Mutations in a helical minibinder against an Actinomycetes nucleotidyltransferase domain-containing protein

Starting design: DKEKIVKLVEEIQENAENPQEALQLLHELHKAMKEHPEVPYDFSIKFLLVNLVIAILRGNPEAVQKIAEKLKEKIEEI

Target sequence: MTALVPSLDGPVLEALARTSRPVTGREMHRLAGAGSESGVRLVLTRLVEHGLVNASQAGRATLYVANREHVAWPLVEGLVNLRREFFGRLRQLAASWPLVPVTVAVFGSAARGDGDVDSDIDVLVVRAAGDDTAWDSQLGDLRERIAAWTGNACQVYELTEDELAEHIAVREPIVDDWRRDAAVVFGQPVDRLTTKGAP

The two are predicted to dock like this:
């Protein structure tokens, strides 16, 4: 599904909001922590065209800085906090559970910022075996909370540690999505889990 | 005031091919929503407004229309 929401604009705007001095496109790419350097430069070029970013020359390098006087800037500040607020709410919810998950992560278009307004919120939950009824209750609450917060349905991919190891062993394609895109909000990093379980 | 907020969303839709005017209207919409707590300025509304900013900045009028309709639906649910 081609997203109507830009794939890289969110992370780049967040990095701009947190940076007070002019920086190169390479530095902005590093600060955004997403996409390719060329993709970040395309976003920056578009933001310059609309006046949200000022560009200047320092030798052969182009330096970029946010134009905080732009009328749209207050909304960009709101964007800076959306991912952090969402992840914070998820972290607090997971930390409140009687049964502690091994990992909770957001992945897919919501993690990348490239979904459309109808896209589901994809959440990976890795847990210990057992206590199935209590886990069903906790994950039901997770789905309800995410729907209330975002207006979007939540797709929960629930796995025990053994089921994760099996996914890795048979090279399930979704494991590559998690390695590439997952943003961990609670527990162990996904890359540690996926390397630990590989044969 | 829902009626004022919905009217501003509709004006943004009318100006979807004019980014400078659409951004000015969006600024007015943002102010109106903060001044009128009758329409909750919650996470889901903020999410749609941010995506609307991005759609305007990318020059994608079709996305502006789609996001604006979702925003009006959210406002009417309240």
């Amino acid at each position: 599904m081609t997203a109507l929401v830009p794939s890289l604009d969110g992370p780049v705007l967040e990095a701009l909001a947190r940076t007070s001095r002019p920086v190169t496109g390479r530095e902005m790419h590093r600060l955004a922590g997403a996409g390719s350097e060329s993709g970040v430069r395309l976003v920056l070029t578009r933001l310059v065209e609309h006046g949200l970013v000022n560009a200047s020359q320092a030798g052969r390098a182009t330096l970029y800085v946010a134009n905080r006087e732009h009328v749209a800037w207050p909304l960009v500040e709101g964007l800076v906090n959306l991912r952090r607020e969402f992840f914070g709410r998820l972290r607090q919810l997971a930390a409140s559970w009687p049964l502690v998950p091994v990992t909770v992560a957001v992945f897919g278009s919501a993690a990348r910022g490239d979904g459309d307004v109808d896209s589901d919120i994809d959440v990976l939950v890795v847990r210990a075996a057992g206590d199935d009824t209590a886990w069903d209750s906790q994950l039901g609450d997770l789905r309800e909370r995410i729907a209330a917060w975002t207006g979007n349905a939540c797709q929960v991919y629930e796995l025990t540690e053994d089921e994760l190891a099996e996914h890795i062993a048979v090279r399930e394609p979704i494991v590559d999505d998690w390695r590439r895109d997952a943003a961990v909000v609670f527990g162990q990093p996904v890359d540690r889990l996926t390397t630990k379980g590989a044969p | 005031d829902k009626e004022k907020i919905v009217k501003l969303v509709e004006e943004i839709q009318e100006n979807a091919e004019n980014p400078q005017e659409a951004l000015q209207l969006l600024h007015e919409l943002h102010k109106a929503m903060k001044e009128h707590p009758e329409v909750p300025y919650d996470f889901s509304i903020k999410f749609l407004l941010v995506n609307l900013v991005i759609a305007i900045l990318r020059g994608n009028p079709e996305a502006v229309q789609k996001i604006a309709e979702k925003l009006k639906e959210k406002i009417e649910e309240i």

The starting design is a 78-residue helical minibinder that meets its target, a nucleotidyltransferase domain-containing protein from Actinomycetes, through its second, third and fourth helices. On helix 2, P19, L23 and Q24 lie against the target's H50, A72 and V71 respectively, while L26 and H30 flank the target's L75. Helix 3 runs along a largely nonpolar surface, from F43 beside the target's F86 and W149 to L57 beside its H50 and L52, and binder R58 forms a salt bridge with target D9. Helix 4 brings K66, I67 and K70 to the target loop that holds D116, V117 and D118.

All structures here are computed, and every outcome is a judgment of those modelled interfaces rather than a measurement. Each round mutates the best design so far, called the reference, and is compared with it.

Round 1. The mutation is L26F, on helix 2, where the leucine rests against the target's L75. The variant ranks lower, and the starting design remains the reference. The calculation cannot place the mutant reliably on the target, so there are no new contacts to read. Both side chains are hydrophobic, which suggests a problem of shape: a rigid ring may not fit where the leucine does.

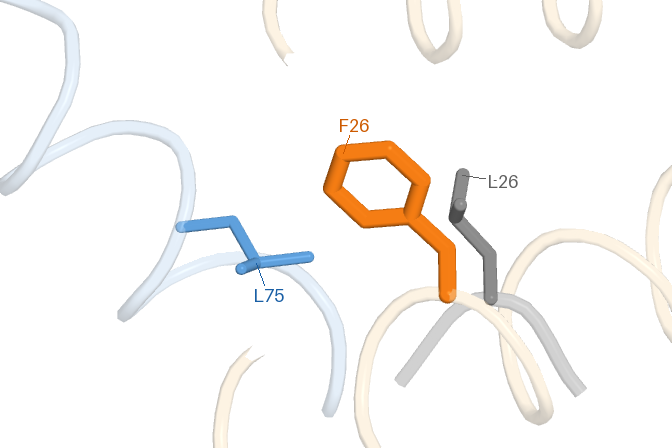
Binder mutation L26F beside target L75, with the old side chain in gray, the new one in orange and target residues in blue. These views use one predicted model apiece and draw its polar contacts as dashes; only those that persist from model to model count as bonds in the text.

Round 2. K46N changes a helix 3 lysine that lies along the target's L82. The calculation disfavors it, and it is dropped. No dependable binding arrangement emerges. The long hydrocarbon stem of lysine can cover a leucine while keeping its charge in solvent, and the short, polar asparagine probably cannot offer the same cover.

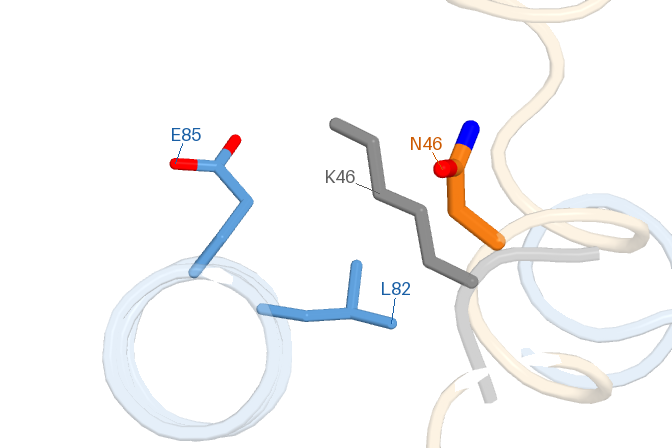
Binder mutation K46N with target L82 and E85.

Round 3. I56V shortens a helix 3 residue that only grazes the target's H50. The ranking is essentially unchanged, and the reference stays. Valine grazes H50 in the same way. Elsewhere, binder L49 picks up the target's L75 as binder L26 lets go of it, and the backbone hydrogen bond from binder S44 to target W149 disappears. The removed methyl group seems to contribute little at this edge.

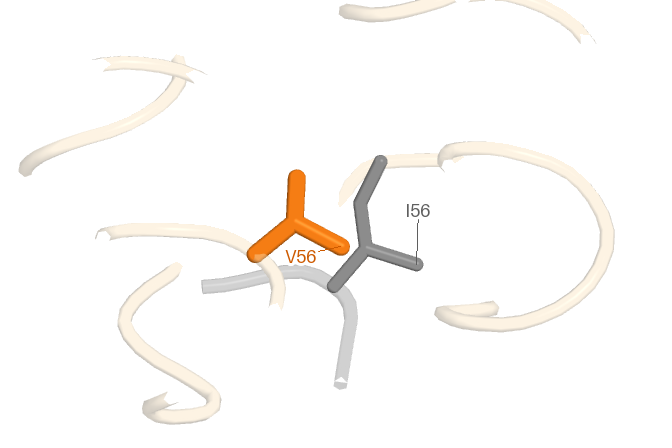
Binder mutation I56V, with no target residue near enough to be drawn.

Round 4. S44W puts the largest side chain at a helix 3 position whose backbone hydrogen-bonds to the backbone of target W149. The result is a tie, so serine is retained. The tryptophan leans on the target's T150 and G151, and the hydrogen bond is no longer seen. There is evidently room for bulk here, but the added contact may only make up for the lost bond.

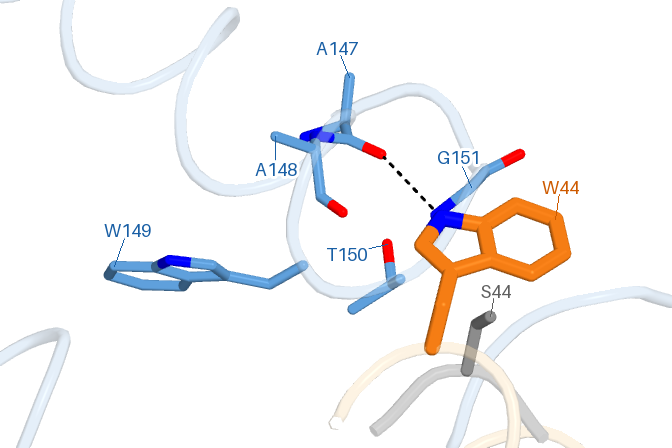
Binder mutation S44W with target A147, A148, W149, T150 and G151.

Round 5. D1G and P19A are made together. D1, at the binder's N-terminus, has no lasting contact with the target, while P19 on helix 2 sits against target H50. The pair ranks level with the reference and is not kept. G1 stays clear of the target, A19 only brushes H50, and binder K66 gains a contact with target V117. The proline's hold on H50 appears dispensable in this setting.

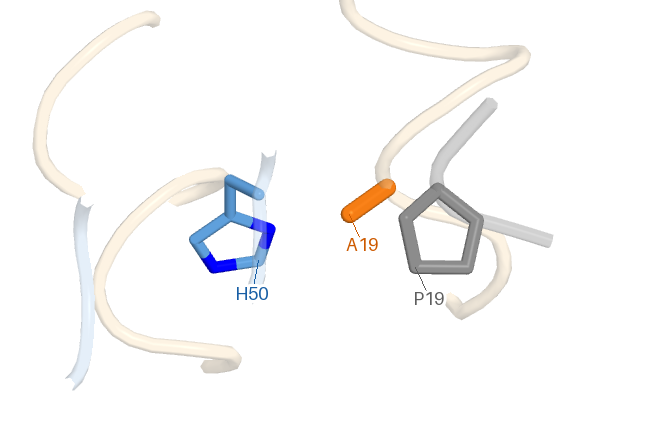
Binder mutation P19A beside target H50.

Round 6. R58F and K70R alter two basic residues. R58 on helix 3 pairs with the target's D9, although it also lies near the like-charged target R46. K70 on helix 4 touches target V117 and pairs with D118. Together they give a predicted loss, and neither is carried forward. The model finds no trustworthy placement for this variant. Phenylalanine cannot form a salt bridge, whereas arginine keeps the lysine's charge, so R58F is the likelier cause, but the round does not separate them.

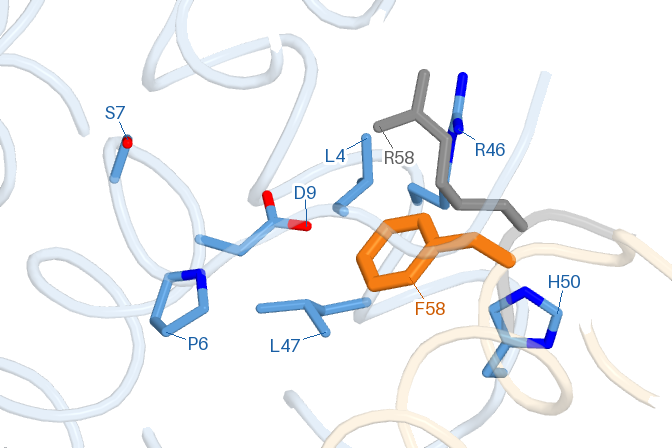
Binder mutation R58F among target residues including P6, D9, R46 and H50.

Round 7. F43K replaces a helix 3 phenylalanine nestled among the target's L82, E85, F86 and W149. This ranks lower, and the reference holds. How the mutant would sit is left uncertain. Lysine could in principle pair with E85, but it probably cannot replace a broad nonpolar ring next to a leucine and aromatic side chains.

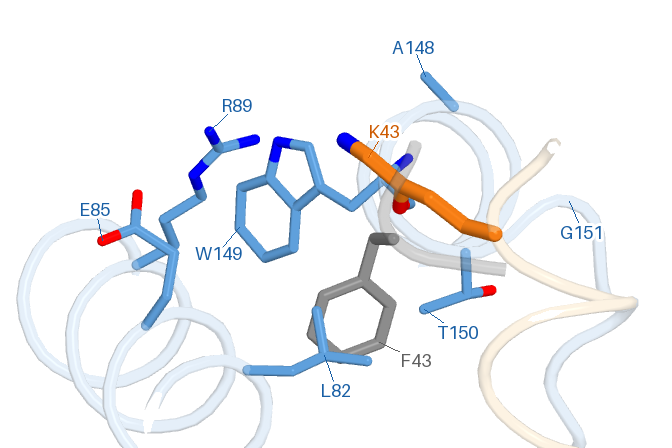
Binder mutation F43K with target residues including L82, E85, R89 and W149.

Round 8. V53F enlarges a residue midway along helix 3, where valine reaches only the target's L75. The predicted gain is large, and the variant becomes the reference. Phenylalanine keeps L75 and extends to the target's L52 and V76. These aliphatic side chains seem to line a hollow that valine leaves underfilled, so the ring can bury more nonpolar surface. The contrast with L26F is instructive: both positions touch L75, but only this one appears to have space for an aromatic ring.

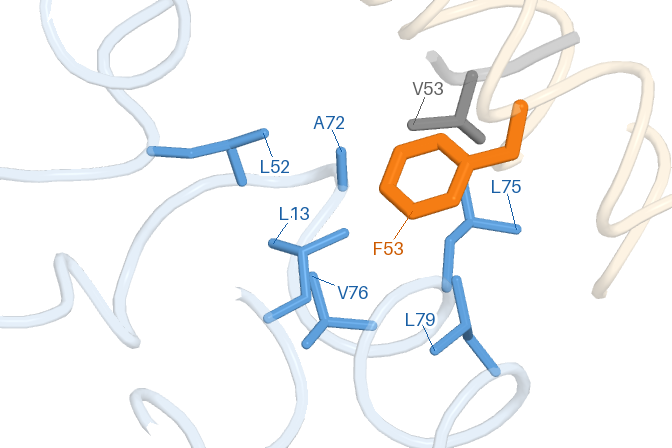
Binder mutation V53F with target L13, L52, A72, L75, V76 and L79.

Round 9. P19L and I67V are applied to the F53 design, changing the helix 2 proline against target H50 and the helix 4 isoleucine against target V117. The combination is disfavored by the calculation and set aside. Both new residues keep their predecessors' partners. Binder I54 also gains target V5, R58 gains S7, and K66 forms a salt bridge with D116. These contacts do not explain the lower rank, and neither mutation can be singled out.

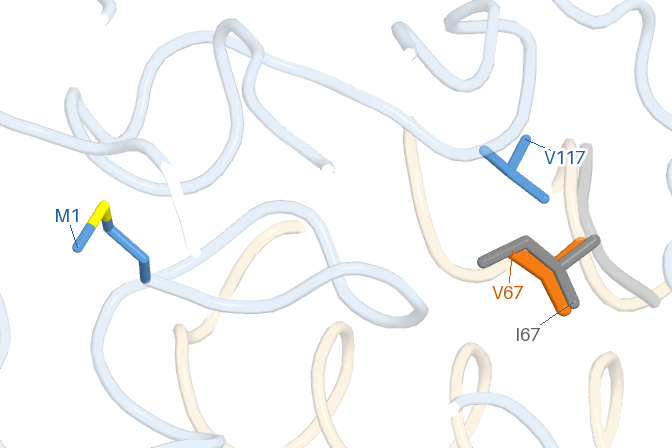
Binder mutation I67V with target M1 and V117.

Round 10. L57S and R58I change neighbors near the end of helix 3. L57 fits against the target's L47, H50 and L52 and makes a backbone hydrogen bond to H50. R58 pairs with target D9, lies near R46 and hydrogen-bonds to the backbone of G113. The variant ranks far lower and is discarded. It has no well-defined position on the target. Serine gives up the leucine's nonpolar bulk and isoleucine gives up the arginine's charge, so either change, or both, could be responsible.

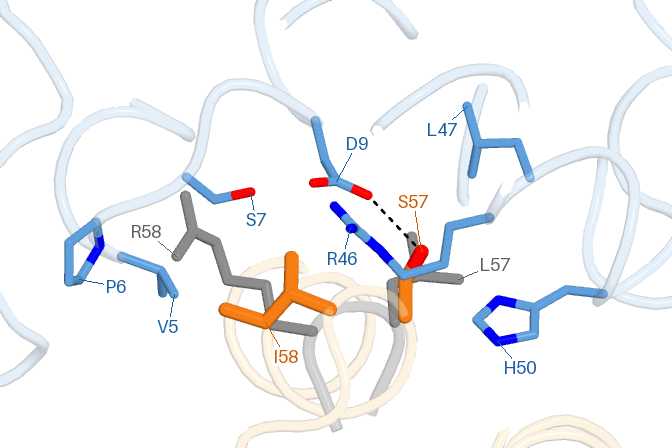
Binder mutations L57S and R58I with target residues including D9, R46, L47 and H50.

Round 11. N51S shortens a helix 3 asparagine that skims the target's first residues, M1, T2 and A3. The calculation shows no clear preference, so N51 stays. Serine makes no persistent contact with the target. With the target's N-terminus only loosely engaged at this position, there is presumably little to gain or lose.

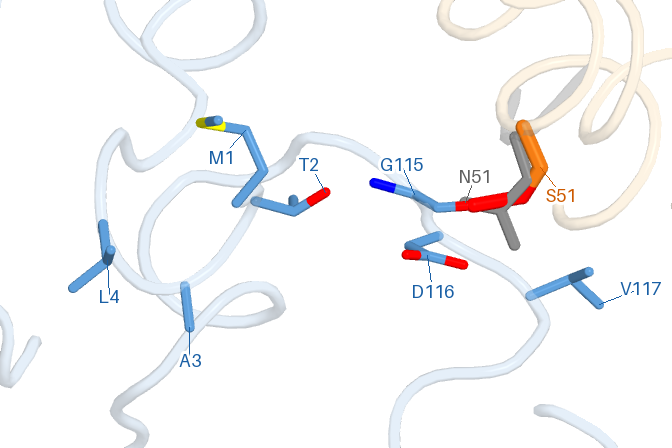
Binder mutation N51S with target M1 to L4 and G115 to V117.

Round 12. K66S removes a long helix 4 side chain that, in the present reference, lies against target V117. The variant ranks about the same and is not adopted. Serine does not hold any target residue. The lysine's contact with this loop therefore looks peripheral in this design.

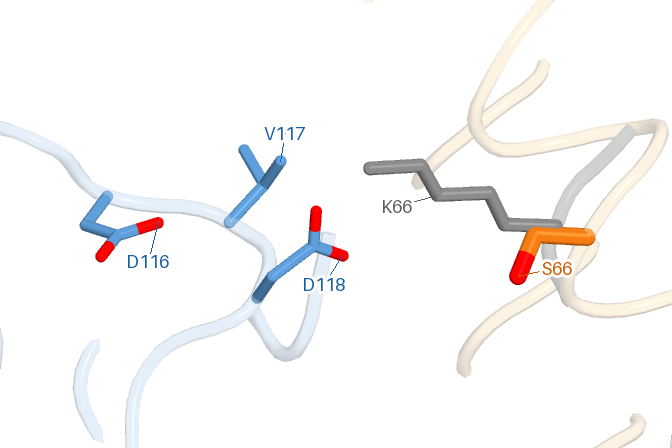
Binder mutation K66S with target D116, V117 and D118.

Round 13. F43D puts an acid in place of the helix 3 ring, which now contacts the target's L82, E85, F86, R89 and W149. A large predicted loss follows, and F43 is retained. Aspartate forms a salt bridge with R89 but gives up the ring's packing. Since lysine also ranks lower here, the likely requirement is nonpolar bulk, which neither charge supplies. An attractive ion pair does not make up for it.

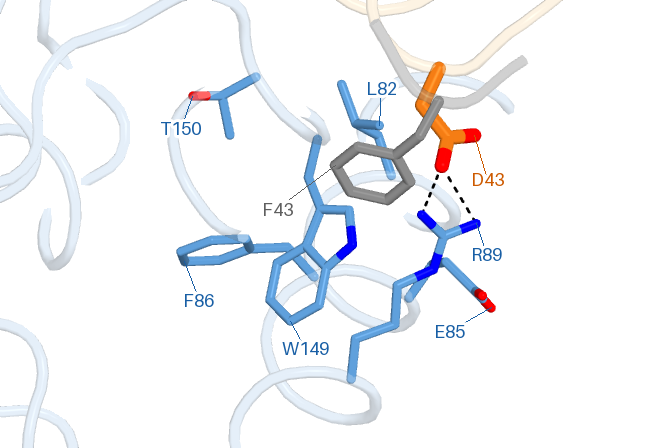
Binder mutation F43D with target L82, E85, F86, R89, W149 and T150.

Round 14. Q20K and V50G come together. Q20 on helix 2 has no regular partner on the target, while V50 on helix 3 sits against the target's L79 and L82. The pair is favored by the calculation and becomes the new reference. K20 lightly touches target E49 and H50, and G50 is only just in contact with target V5, L79 and L82. Nearby, binder F47 gains target V5 and F86, and binder L48 gains M1. Contacts of binder P19 with H50, L57 with L52 and I67 with V117 are lost. Glycine usually destabilizes a helix, but here it may open room for the target's N-terminal segment to settle against helix 3. Lysine near the acidic E49 may also help, and the credit cannot be divided.

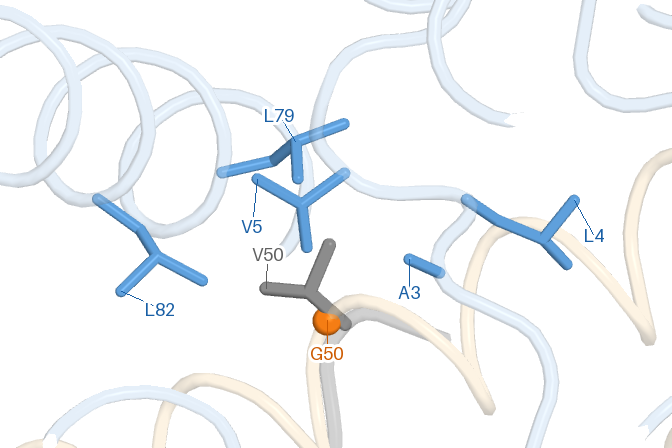
Binder mutation V50G with target A3, L4, V5, L79 and L82.

Round 15. N51S is tried on this new background, along with E69Q. N51 now hydrogen-bonds to the backbone of target T2, L4 and V5 and rests against A3, while E69 on helix 4 has no stable target contact. The variant ranks higher, and both mutations are carried forward. S51 keeps the hydrogen bonds to T2 and L4, Q69 remains off the interface, and binder K66 gains a salt bridge with target D118. A compact hydroxyl may suit the more closely held N-terminal segment, and removing a negative charge may help helix 4 approach the target's acidic loop. N51S alone was neutral in round 11, so the gain could reflect the changed surroundings, E69Q, or both.

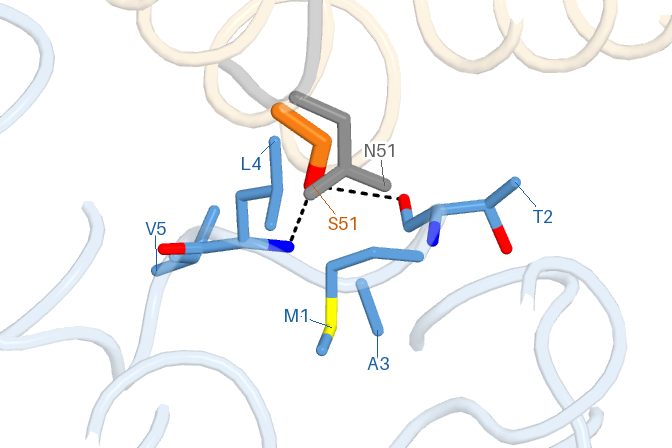
Binder mutation N51S with target M1, T2, A3, L4 and V5.

Round 16. R58H is combined with I67A. In the reference, R58 pairs with target D9 and lies against target R46 despite their shared charge, and I67 on helix 4 touches target T2. The calculation disfavors the pair, leaving the reference in place. H58 contacts and hydrogen-bonds to both D9 and R46, but the salt bridge is gone, and A67 merely grazes target V117. Binder F47 trades target A3 and F86 for L4, binder S51 loses its hydrogen bond to L4, and binder K70 pairs with target D118. A weaker link to D9 and a looser hold on the target's N-terminus are both plausible causes.

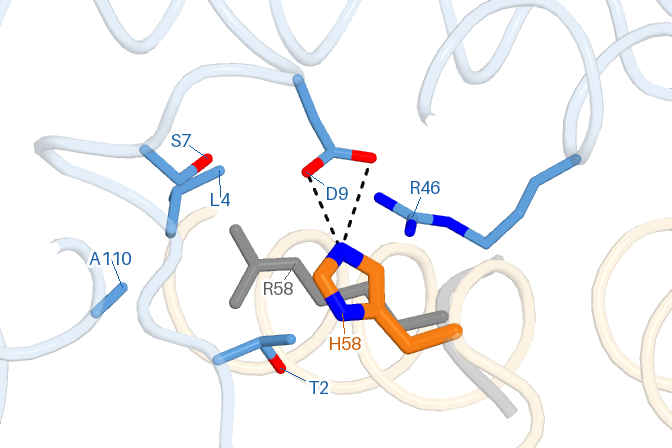
Binder mutation R58H with target T2, L4, S7, D9, R46 and A110.

Round 17. R58H is made alone, again replacing the arginine that sits by the target's D9 and R46. It ranks lower than the reference and is not kept. Histidine again hydrogen-bonds to both residues. Binder F47 shifts from target A3 to L4, S51 loses its bond to L4, and L57 loses its backbone bond to target H50. R58H is thus enough for a predicted loss without I67A. The reach and full charge of arginine toward D9 apparently outweigh its repulsion from R46, a reading that also fits rounds 6 and 10.

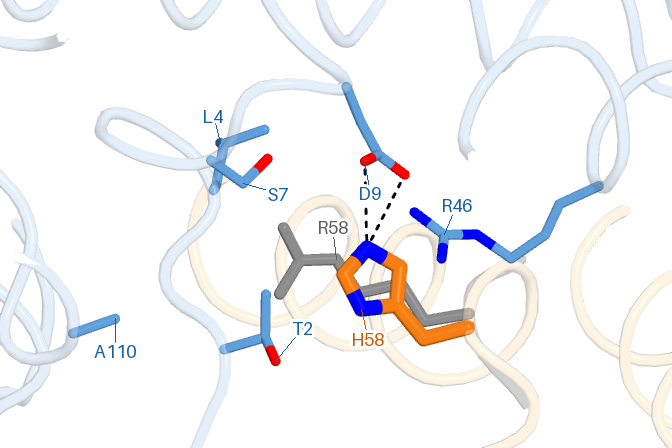
The single binder mutation R58H with target T2, L4, S7, D9, R46 and A110.

The best design overall is the one from round 15, carrying Q20K, V50G, N51S, V53F and E69Q. It ranks far higher than the starting design, and its interface is predicted with confidence.

Final design: DKEKIVKLVEEIQENAENPKEALQLLHELHKAMKEHPEVPYDFSIKFLLGSLFIAILRGNPEAVQKIAQKLKEKIEEI

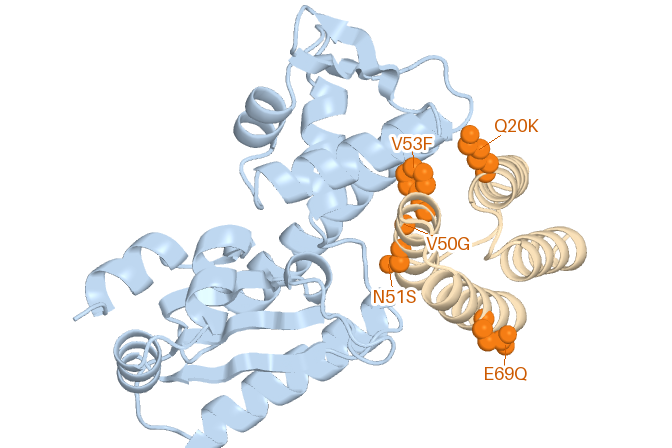
The final complex, with the target in pale blue, the binder in pale orange and the side chains that differ from the start as orange spheres.

For this target, the predictions favor a binder that fills the nonpolar surface facing helix 3. The clearest preferences are phenylalanine at binder position 53, against target L52, L75, V76 and L79, and phenylalanine at 43, against target L82, F86 and W149. In the final model, binder F47, I54 and L57 extend this packing, although none is tested alone. Leucine is preferred to phenylalanine at 26, and lysine to asparagine at 46. Arginine at 58, paired with target D9, is the best-supported charged contact.

Near the target's N-terminus, the favored design has glycine at binder position 50 and a small hydrogen-bonding serine at 51, though these improve the ranking only alongside K20 and Q69 respectively. Positions 1, 19, 44, 56 and 66 each tolerate a substitution without a predicted gain. The calculations argue against a charge at 43, an aromatic ring at 26, a short polar residue at 46, and giving up the arginine at 58, even for a residue that makes new hydrogen bonds.